# Antibody Fv substitutions against a bacterial peptidase M15B domain-containing protein

Target, a peptidase M15B domain-containing protein: MTRTTLAAWRAMRAAARNDSIELQLVSAYRSVAYQCDVIERKLAAGRSIDEILRVNAPPGHSEHHTGRALDLTSPGVEALTEAFETTDAFAWLSRRAEAFGFALSYPRDNPEGIDYEPWHWARHANPA

Starting Fv, with heavy (HC) and light (LC) chains each numbered sequentially: VH: EVQLVESGGGLVQPGGSLRLSCAASEFTISRYLMSWVRQAPGKGLEWVSVIWMSGKTYYADSVKGRFTISRDSSKNTLYLQMNSLRAEDTAVYYCAREYAGMGLDYWGQGTLVTVSS VL: DIQMTQPPSPLFASVGDRVTITCRASQSISSSLAWYQQKPGKAPKLLIYKASTLQSGVPSRFSGSGSETEFTLTISSLQPDDFATYYCQQIFSYPQTFGQGTKVEIK

Folding the sequences together gives this model.
């Protein structure tokens, strides 16, 4: 998680708590450099590149490499499932996350063709 | 198709009570935010209340303490209990569905409440 | 509370005109703004949400733009069906609030 993303996450979580919404972080980020180091050590240990990439999603398929992506959940739902969209936390994020620079990366019918992921929110380096 | 049908409006004296109902079809009411919005004759829209998927509720200051939003998931029906009614509560009352806090994507046709001596 | 301000009604226009309706928030609401169309005796209809996303089934001549405090609904070529009252709504914080409405009338 980048320093900017960490600050935004802490501010967003605090704002959610003021509205009685508990946001829980399932996973945060992996730096590109850290991910490269993990991959290099696993290759040196004799593991296949296919196995490594299955566990560590390629950069084009995981915003977590940017350090700007969060996998979020809340109490009472199974993490990383579509059930998250039926929670107050998801409705709160849909209203308020943009104020902290976060957006839903993979809405229904997203142009990337990725399955709907209501838990995956990221800060984007959005050009003007 | 998604439908919302309000009922329970009518003429009532100041200080009286009414309960509005909104029957929903083709979706499960507890999986969405549900709102009441009102419009006085010849006037603009005024947000009244919302109930969240957890059951958490919010109210406009003008109705807080007098109105109660609720739902019955077994009947797939939204309610607005209106107590201590005043002349300024005269309006058409709409129920509306809100997807994920993004806007009111389906509205009922409204039910008229008239508060008059 | 966040106040939403729209231009005075009525706004007179002819079929084929490009019509713009503005909406100003008294404080930043990010892009948490919706636009609605209402015809007399009818319920409002959602046109635009998140300031610029067109609701399914809404004609492409409608578009929305803006963020923070300044927002615009544009009708690129006014059709007879578009004579109506248009409301903006902030959904950023409670109480949610509507603009007072802008009625588009035939010139």
């Amino acid at each position: 998680m980048t320093r900017t993303t960490l600050a935004a996450w802490r501010a967003m979580r605090a704002a959610a708590r003021n509205d009685s919404i508990e946001l829980q972080l399932v996973s945060a980020y992996r730096s590109v450099a850290y991910q490269c180091d993990v991959i290099e050590r696993k290759l040196a240990a004799g593991r296949s590149i296919d196995e490594i990439l299955r566990v560590n999603a390629p950069p084009g398929h995981s915003e977590h490499h940017t350090g700007r992506a969060l996998d979020l959940t809340s109490p009472g739902v199974e993490a990383l499932t579509e059930a998250f969209e039926t929670t107050d936390a998801f409705a709160w994020l849909s209203r308020r996350a943009e104020a902290f620079g976060f957006a839903l990366s993979y809405p229904r019918d997203n142009p990337e063709g990725i399955d709907y992921e209501p838990w995956h929110w990221a800060r984007h380096a959005n050009p003007a | 198709e998604v439908q919302l049908v309000e009922s329970g409006g009518g003429l009532v004296q100041p200080g009286g009570s009414l309960r509005l109902s909104c029957a929903a079809s083709e979706f499960t009411i507890s999986r969405y935010l549900m709102s009441w919005v009102r419009q006085a004759p010849g006037k603009g829209l005024e947000w009244v209340s919302v109930i969240w998927m957890s059951g958490k509720t919010y109210y406009a200051d003008s109705v807080k303490g007098r109105f109660t939003i609720s739902r019955d998931s077994s009947k797939n029906t939204l309610y607005l209990q209106m107590n201590s009614l005043r002349a300024e509560d005269t309006a058409v009352y709409y129920c509306a569905r809100e997807y994920a806090g993004m806007g009111l994507d389906y509205w009922g046709q409204g039910t008229l409440v008239t508060v008059s001596s | 509370d966040i106040q939403m301000t729209q231009p005075p009604s009525p706004l007179f226009a002819s079929v084929g005109d490009r019509v713009t309706i503005t909406c100003r928030a008294s404080q930043s609401i990010s892009s948490s703004l919706a636009w609605y169309q209402q015809k007399p005796g009818k319920a409002p209809k959602l046109l635009i949400y998140k300031a610029s996303t067109l609701q399914s089934g809404v004609p492409s001549r409608f578009s929305g733009s803006g963020s923070e405090t300044e927002f615009t609904l544009t009708i690129s070529s006014l059709q007879p069906d578009d004579f109506a009252t248009y409301y903006c709504q902030q959904i950023f914080s409670y109480p949610q609030t509507f603009g007072q409405g802008t009625k588009v009338e035939i010139k």

All structures and outcomes here were computed, and none was tested experimentally.

## Trial 1

HC A100Y + LC S93A scored far below the baseline, the starting Fv. The variant had no reliable pose. HC A100 had rested on target F90 and hydrogen-bonded through its backbone to target S94, while LC S93 only grazed the target. Tyrosine may have been too bulky there, though it was not tried alone.

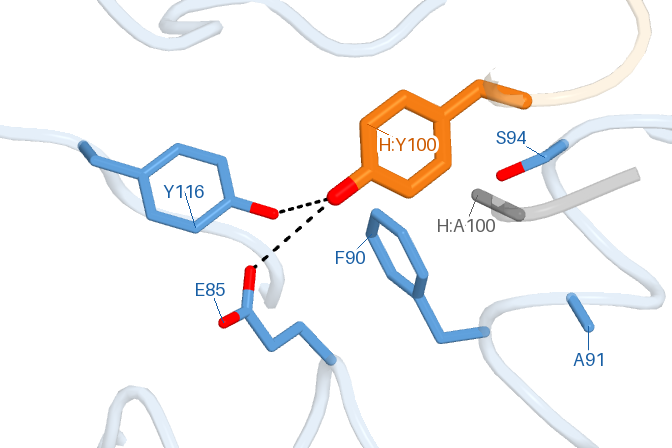
HC A100Y near target E85, F90 and S94, with the old side chain gray, the new one orange and target residues blue. Here and below, any dashes link polar atoms that lie close in one sampled model; the description keeps to bonds found in a majority of the models.

## Trial 2

LC S30M + LC Y94K had a large positive predicted effect and became the baseline. Serine had hardly reached target E98 and A99, whereas the longer methionine packed against both. LC K94 traded tyrosine's packing on target R95 for a salt bridge to target D19, and LC S31 gained a backbone hydrogen bond to target E98. Either substitution could have driven the gain.

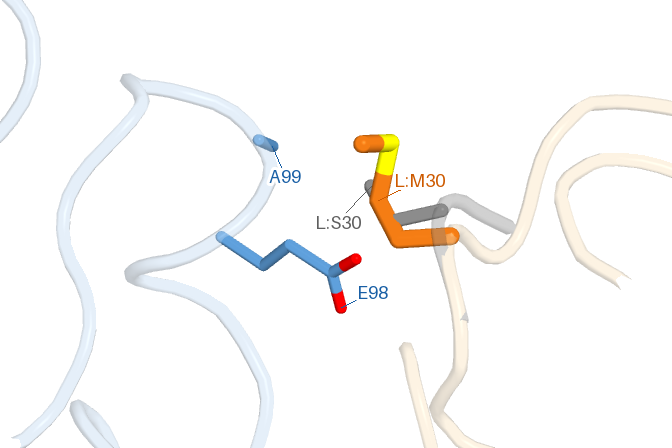
LC S30M beside target E98 and A99.

## Trial 3

HC W52Y + LC M30S scored far below the baseline. No dependable pose emerged. HC W52, in CDR-H2, had lain against target D88, A91, W92 and R95, a surface that a smaller ring might cover poorly. Reverting LC M30 also removed the side chain that had packed on target E98 and A99.

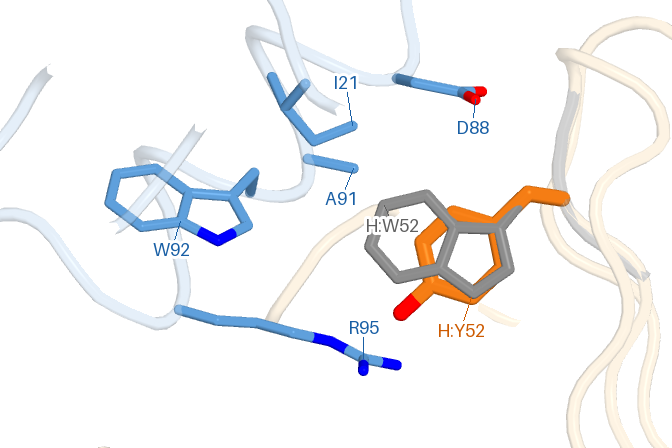
HC W52Y overlaid on the baseline pose, with target D88, A91, W92 and R95.

## Trial 4

For LC S32M + LC I91L, the predicted effect was negative. Methionine packed on target R95 but lacked serine's hydrogen bond to that residue's backbone, and LC K50 lost its bond to the target S94 backbone. LC position 91 stayed marginal to the interface, making the lost bonds the likelier cause.

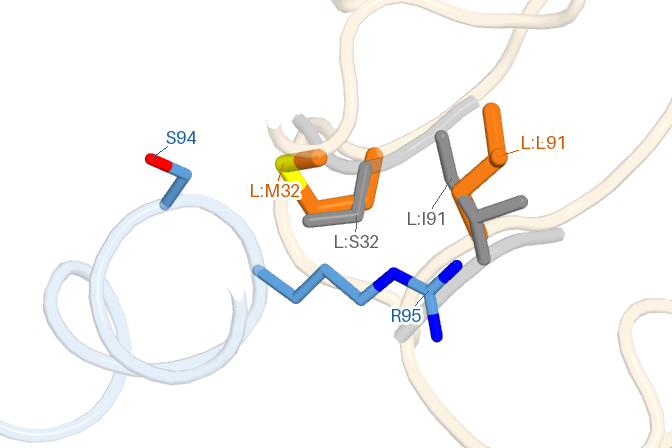
LC S32M + LC I91L with target S94 and R95.

## Trial 5

HC W52I + LC S31K fell far below the baseline. Its pose was uncertain. Isoleucine lacked tryptophan's broad face, and lysine replaced a serine that had hydrogen-bonded to target E98 through both backbone and side chain. Any attraction between lysine and glutamate was apparently insufficient.

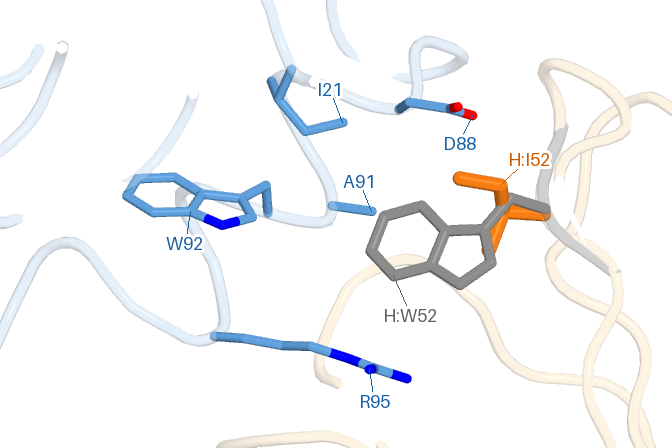
HC W52I placed on the baseline pose, among target D88, A91, W92 and R95.

## Trial 6

The predicted effect of HC G101T + LC S31K was strongly negative. Again, no trustworthy pose formed. HC G101 had only brushed target S94 and R95, but branched threonine could have crowded CDR-H3 or restricted its backbone. LC S31K, shared with trial 5, was also a suspect.

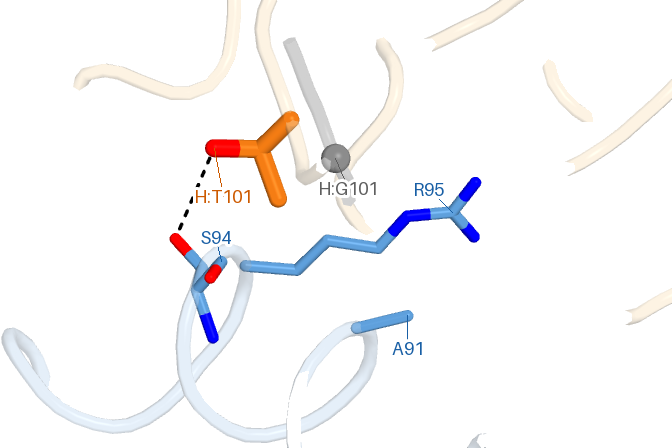
HC G101T near target A91, S94 and R95.

## Trial 7

LC K94D + LC Q96E scored above the baseline and was carried forward. LC position 94 gave up its salt bridge to target D19 and formed one with target R95. LC E96 kept glutamine's packing on that arginine and added a salt bridge of its own. Surrounding the positive side chain with CDR-L3 carboxylates plausibly outweighed the loss.

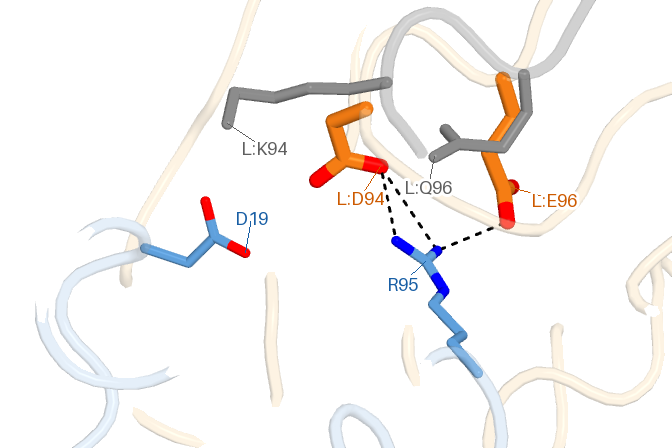
LC K94D + LC Q96E with target D19 and R95.

## Trial 8

HC G101D + LC S31R had a negative predicted effect. Aspartate packed on target S94 and R95, where glycine had made little contact, and arginine replaced serine's hydrogen bonds to target E98 with a salt bridge. However, the HC A100 backbone bond moved from target S94 to R95, LC D94 lost its salt bridge, and LC F92 left target A99. The new contacts seemed to come at the expense of established ones.

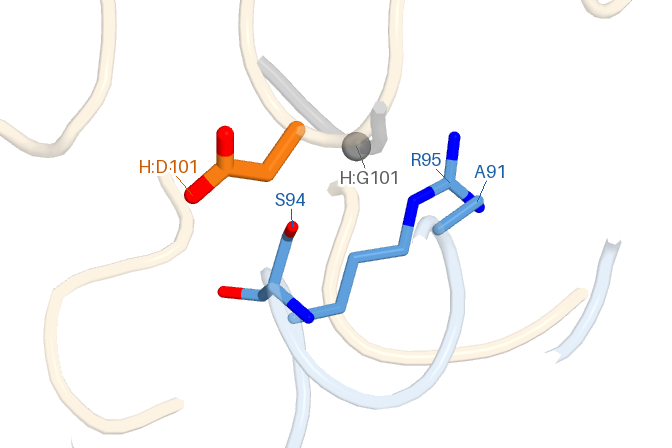
HC G101D beside target A91, S94 and R95.

## Trial 9

LC I91E + LC F92D landed far below the baseline. LC E91, like isoleucine, scarcely met target R95. LC D92 exchanged aromatic packing on target R96 and A99 for a salt bridge to R96. HC M53 gained contact with target A91, but HC A100 lost its hold on target F90 and S94, and LC S31 its backbone bond to target E98. Extra negative charge apparently could not replace the ring's fit.

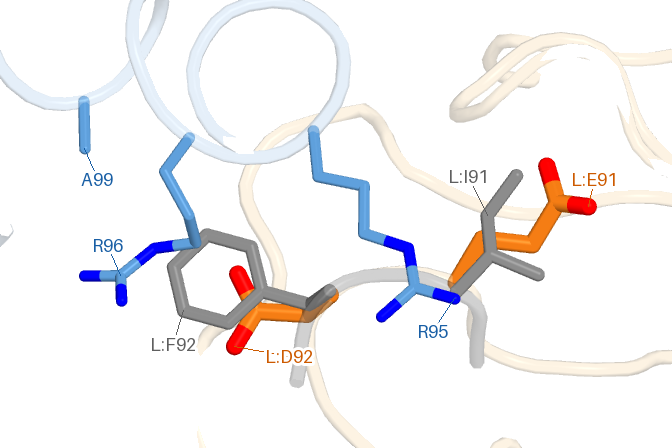
LC I91E + LC F92D with target R95, R96 and A99.

## Trial 10

HC Y99F + LC K50R scored about level with the baseline, which stayed in place. Without the hydroxyl, HC F99 packed on target E85 instead of hydrogen-bonding to it. LC R50 kept the bond to the target S94 backbone and added a salt bridge to target E98. These changes were either minor or offsetting.

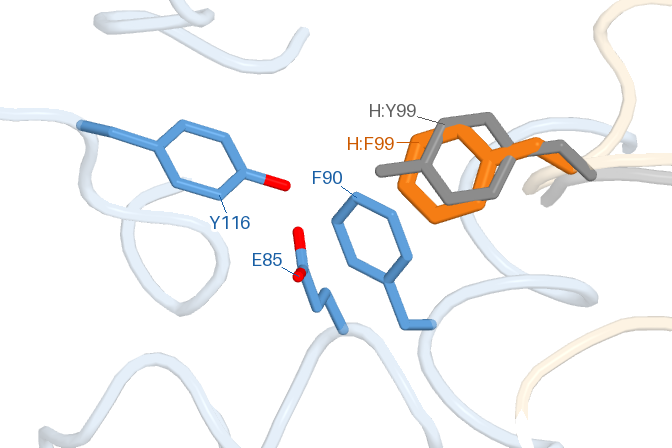
HC Y99F near target E85, F90 and Y116.

## Trial 11

HC K56G + LC E96K had a large negative predicted effect. Glycine lost lysine's hydrogen bond to the target S20 backbone. LC K96 still packed on target R95, but put a positive charge where the salt bridge had been, so repulsion probably contributed. LC I91 gained a backbone bond to that arginine, while LC F92 slipped off target A99.

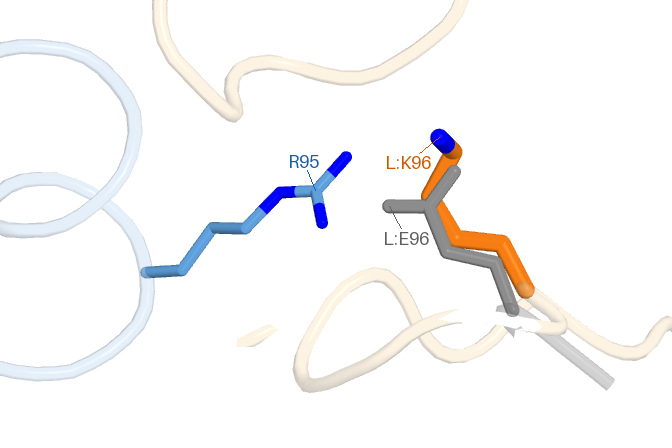
LC E96K next to target R95.

## Trial 12

HC W52L + HC Y99W scored far below the baseline. The complex could not be placed with confidence. Leucine offered less surface than tryptophan to the patch around target A91 and W92, and the larger ring at HC position 99 replaced a hydrogen-bond partner of target E85. Their effects could not be separated.

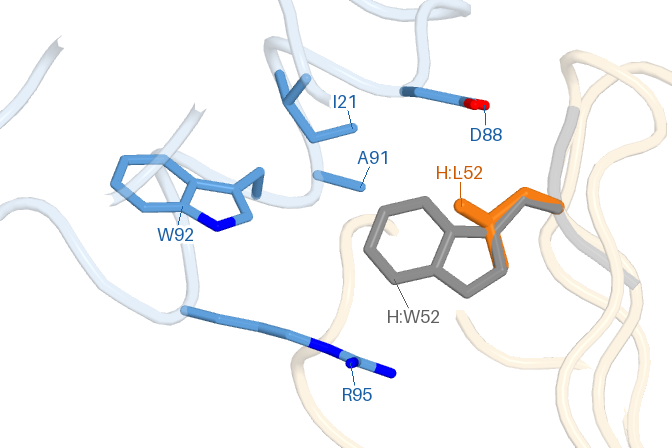
HC W52L superimposed on the baseline pose, with target D88, A91, W92 and R95.

## Trial 13

With HC G101A + LC M30R, the predicted effect was negative. Arginine preserved methionine's packing on target E98 and A99 and added a bond to the A99 backbone. Alanine pressed on target S94 and R95, and HC A100 lost its backbone bond to S94, as in trial 8. That repetition suggested that even a small side chain at HC position 101 disturbed the loop.

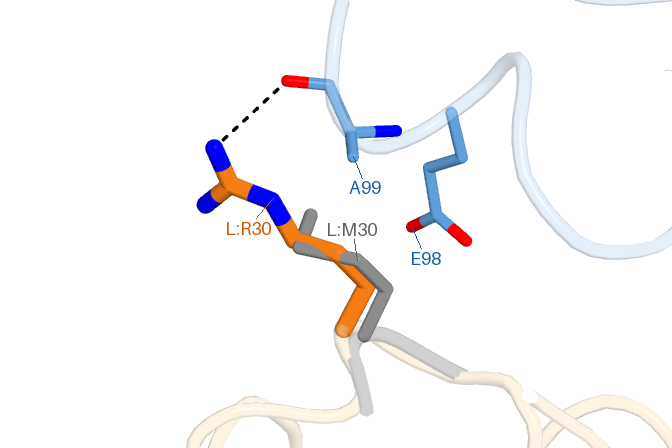
LC M30R beside target E98 and A99.

## Trial 14

HC Y99F + LC I91L left the prediction essentially unchanged and was not kept. Phenylalanine lost the hydrogen bond to target E85 and touched it only lightly, while leucine remained peripheral to target R95. The tyrosine hydroxyl thus looked dispensable, and LC S32M became the more probable cause of the decline in trial 4.

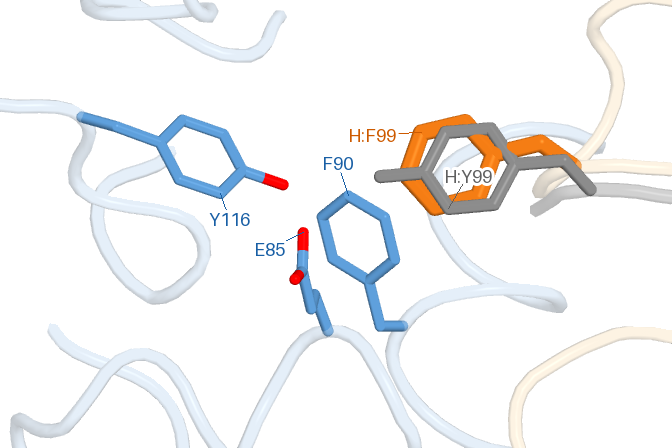
HC Y99F with target E85, F90 and Y116.

## Trial 15

HC W52M + HC A100H came in far below the baseline. Of tryptophan's partners, methionine retained only target D88. Histidine kept alanine's contacts and added packing and a hydrogen bond at target E85, but HC Y99 lost its own bond there. LC F92 and LC E96 also lost packing, on target A99 and R95 respectively. The missing tryptophan was a likely cause, as every variant without it fared poorly.

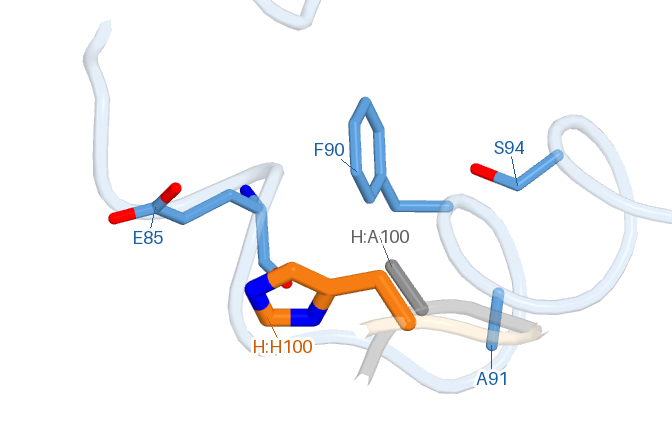
HC A100H among target E85, F90, A91 and S94.

## Trial 16

The predicted effect of LC S32T + LC D94W was strongly negative. Threonine packed on target R95 without serine's hydrogen bond, and tryptophan gave up the salt bridge while hardly touching that arginine. LC I91 gained a backbone bond to it, but HC W52, HC K56 and LC F92 lost contact with target W92, S20 and A99 respectively, suggesting a wider shift.

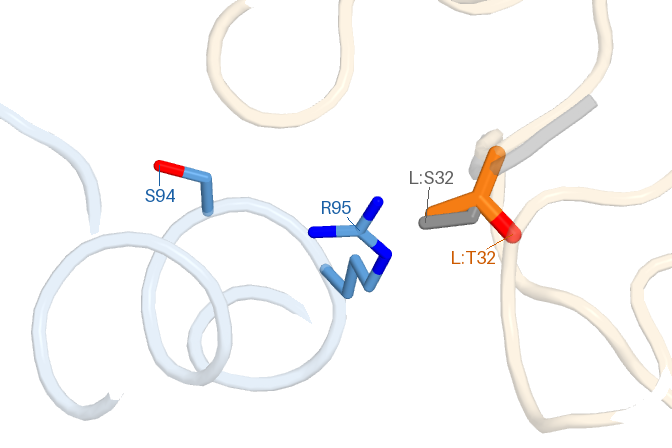
LC S32T near target S94 and R95.

## What the predictions favored

The best design came from trial 7 and carried LC S30M + LC Y94D + LC Q96E. It scored far above the starting Fv, with a confidently predicted interface.

Final Fv: VH: EVQLVESGGGLVQPGGSLRLSCAASEFTISRYLMSWVRQAPGKGLEWVSVIWMSGKTYYADSVKGRFTISRDSSKNTLYLQMNSLRAEDTAVYYCAREYAGMGLDYWGQGTLVTVSS VL: DIQMTQPPSPLFASVGDRVTITCRASQSIMSSLAWYQQKPGKAPKLLIYKASTLQSGVPSRFSGSGSETEFTLTISSLQPDDFATYYCQQIFSDPETFGQGTKVEIK

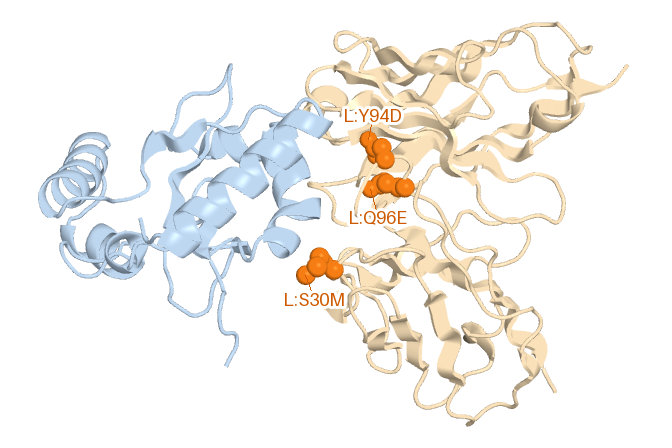
The final complex, with the target pale blue, the binder pale orange and side chains differing from the start as orange spheres.

Target R95 was the hub. The predictions favored acidic partners for it at LC D94 and LC E96, alongside HC E98, with a small serine at LC position 32 bonding to its backbone. They also favored broad packing: HC W52 over target D88, A91, W92 and R95, LC F92 on target R96 and A99, and the long LC M30 on target E98 and A99.

Small residues suited the remaining close contacts, with HC A100 and HC G101 near target F90 and S94, and LC S31 at target E98. HC M53 and HC S54 held target D88 by hydrogen bonds, and HC K56 reached the target S20 backbone.

Because substitutions came in pairs, individual effects remained inferences. The predictions argued against replacing HC W52, enlarging HC positions 100 and 101 or LC positions 31 and 32, putting lysine at LC position 96 beside target R95, or trading aromatic packing for a salt bridge.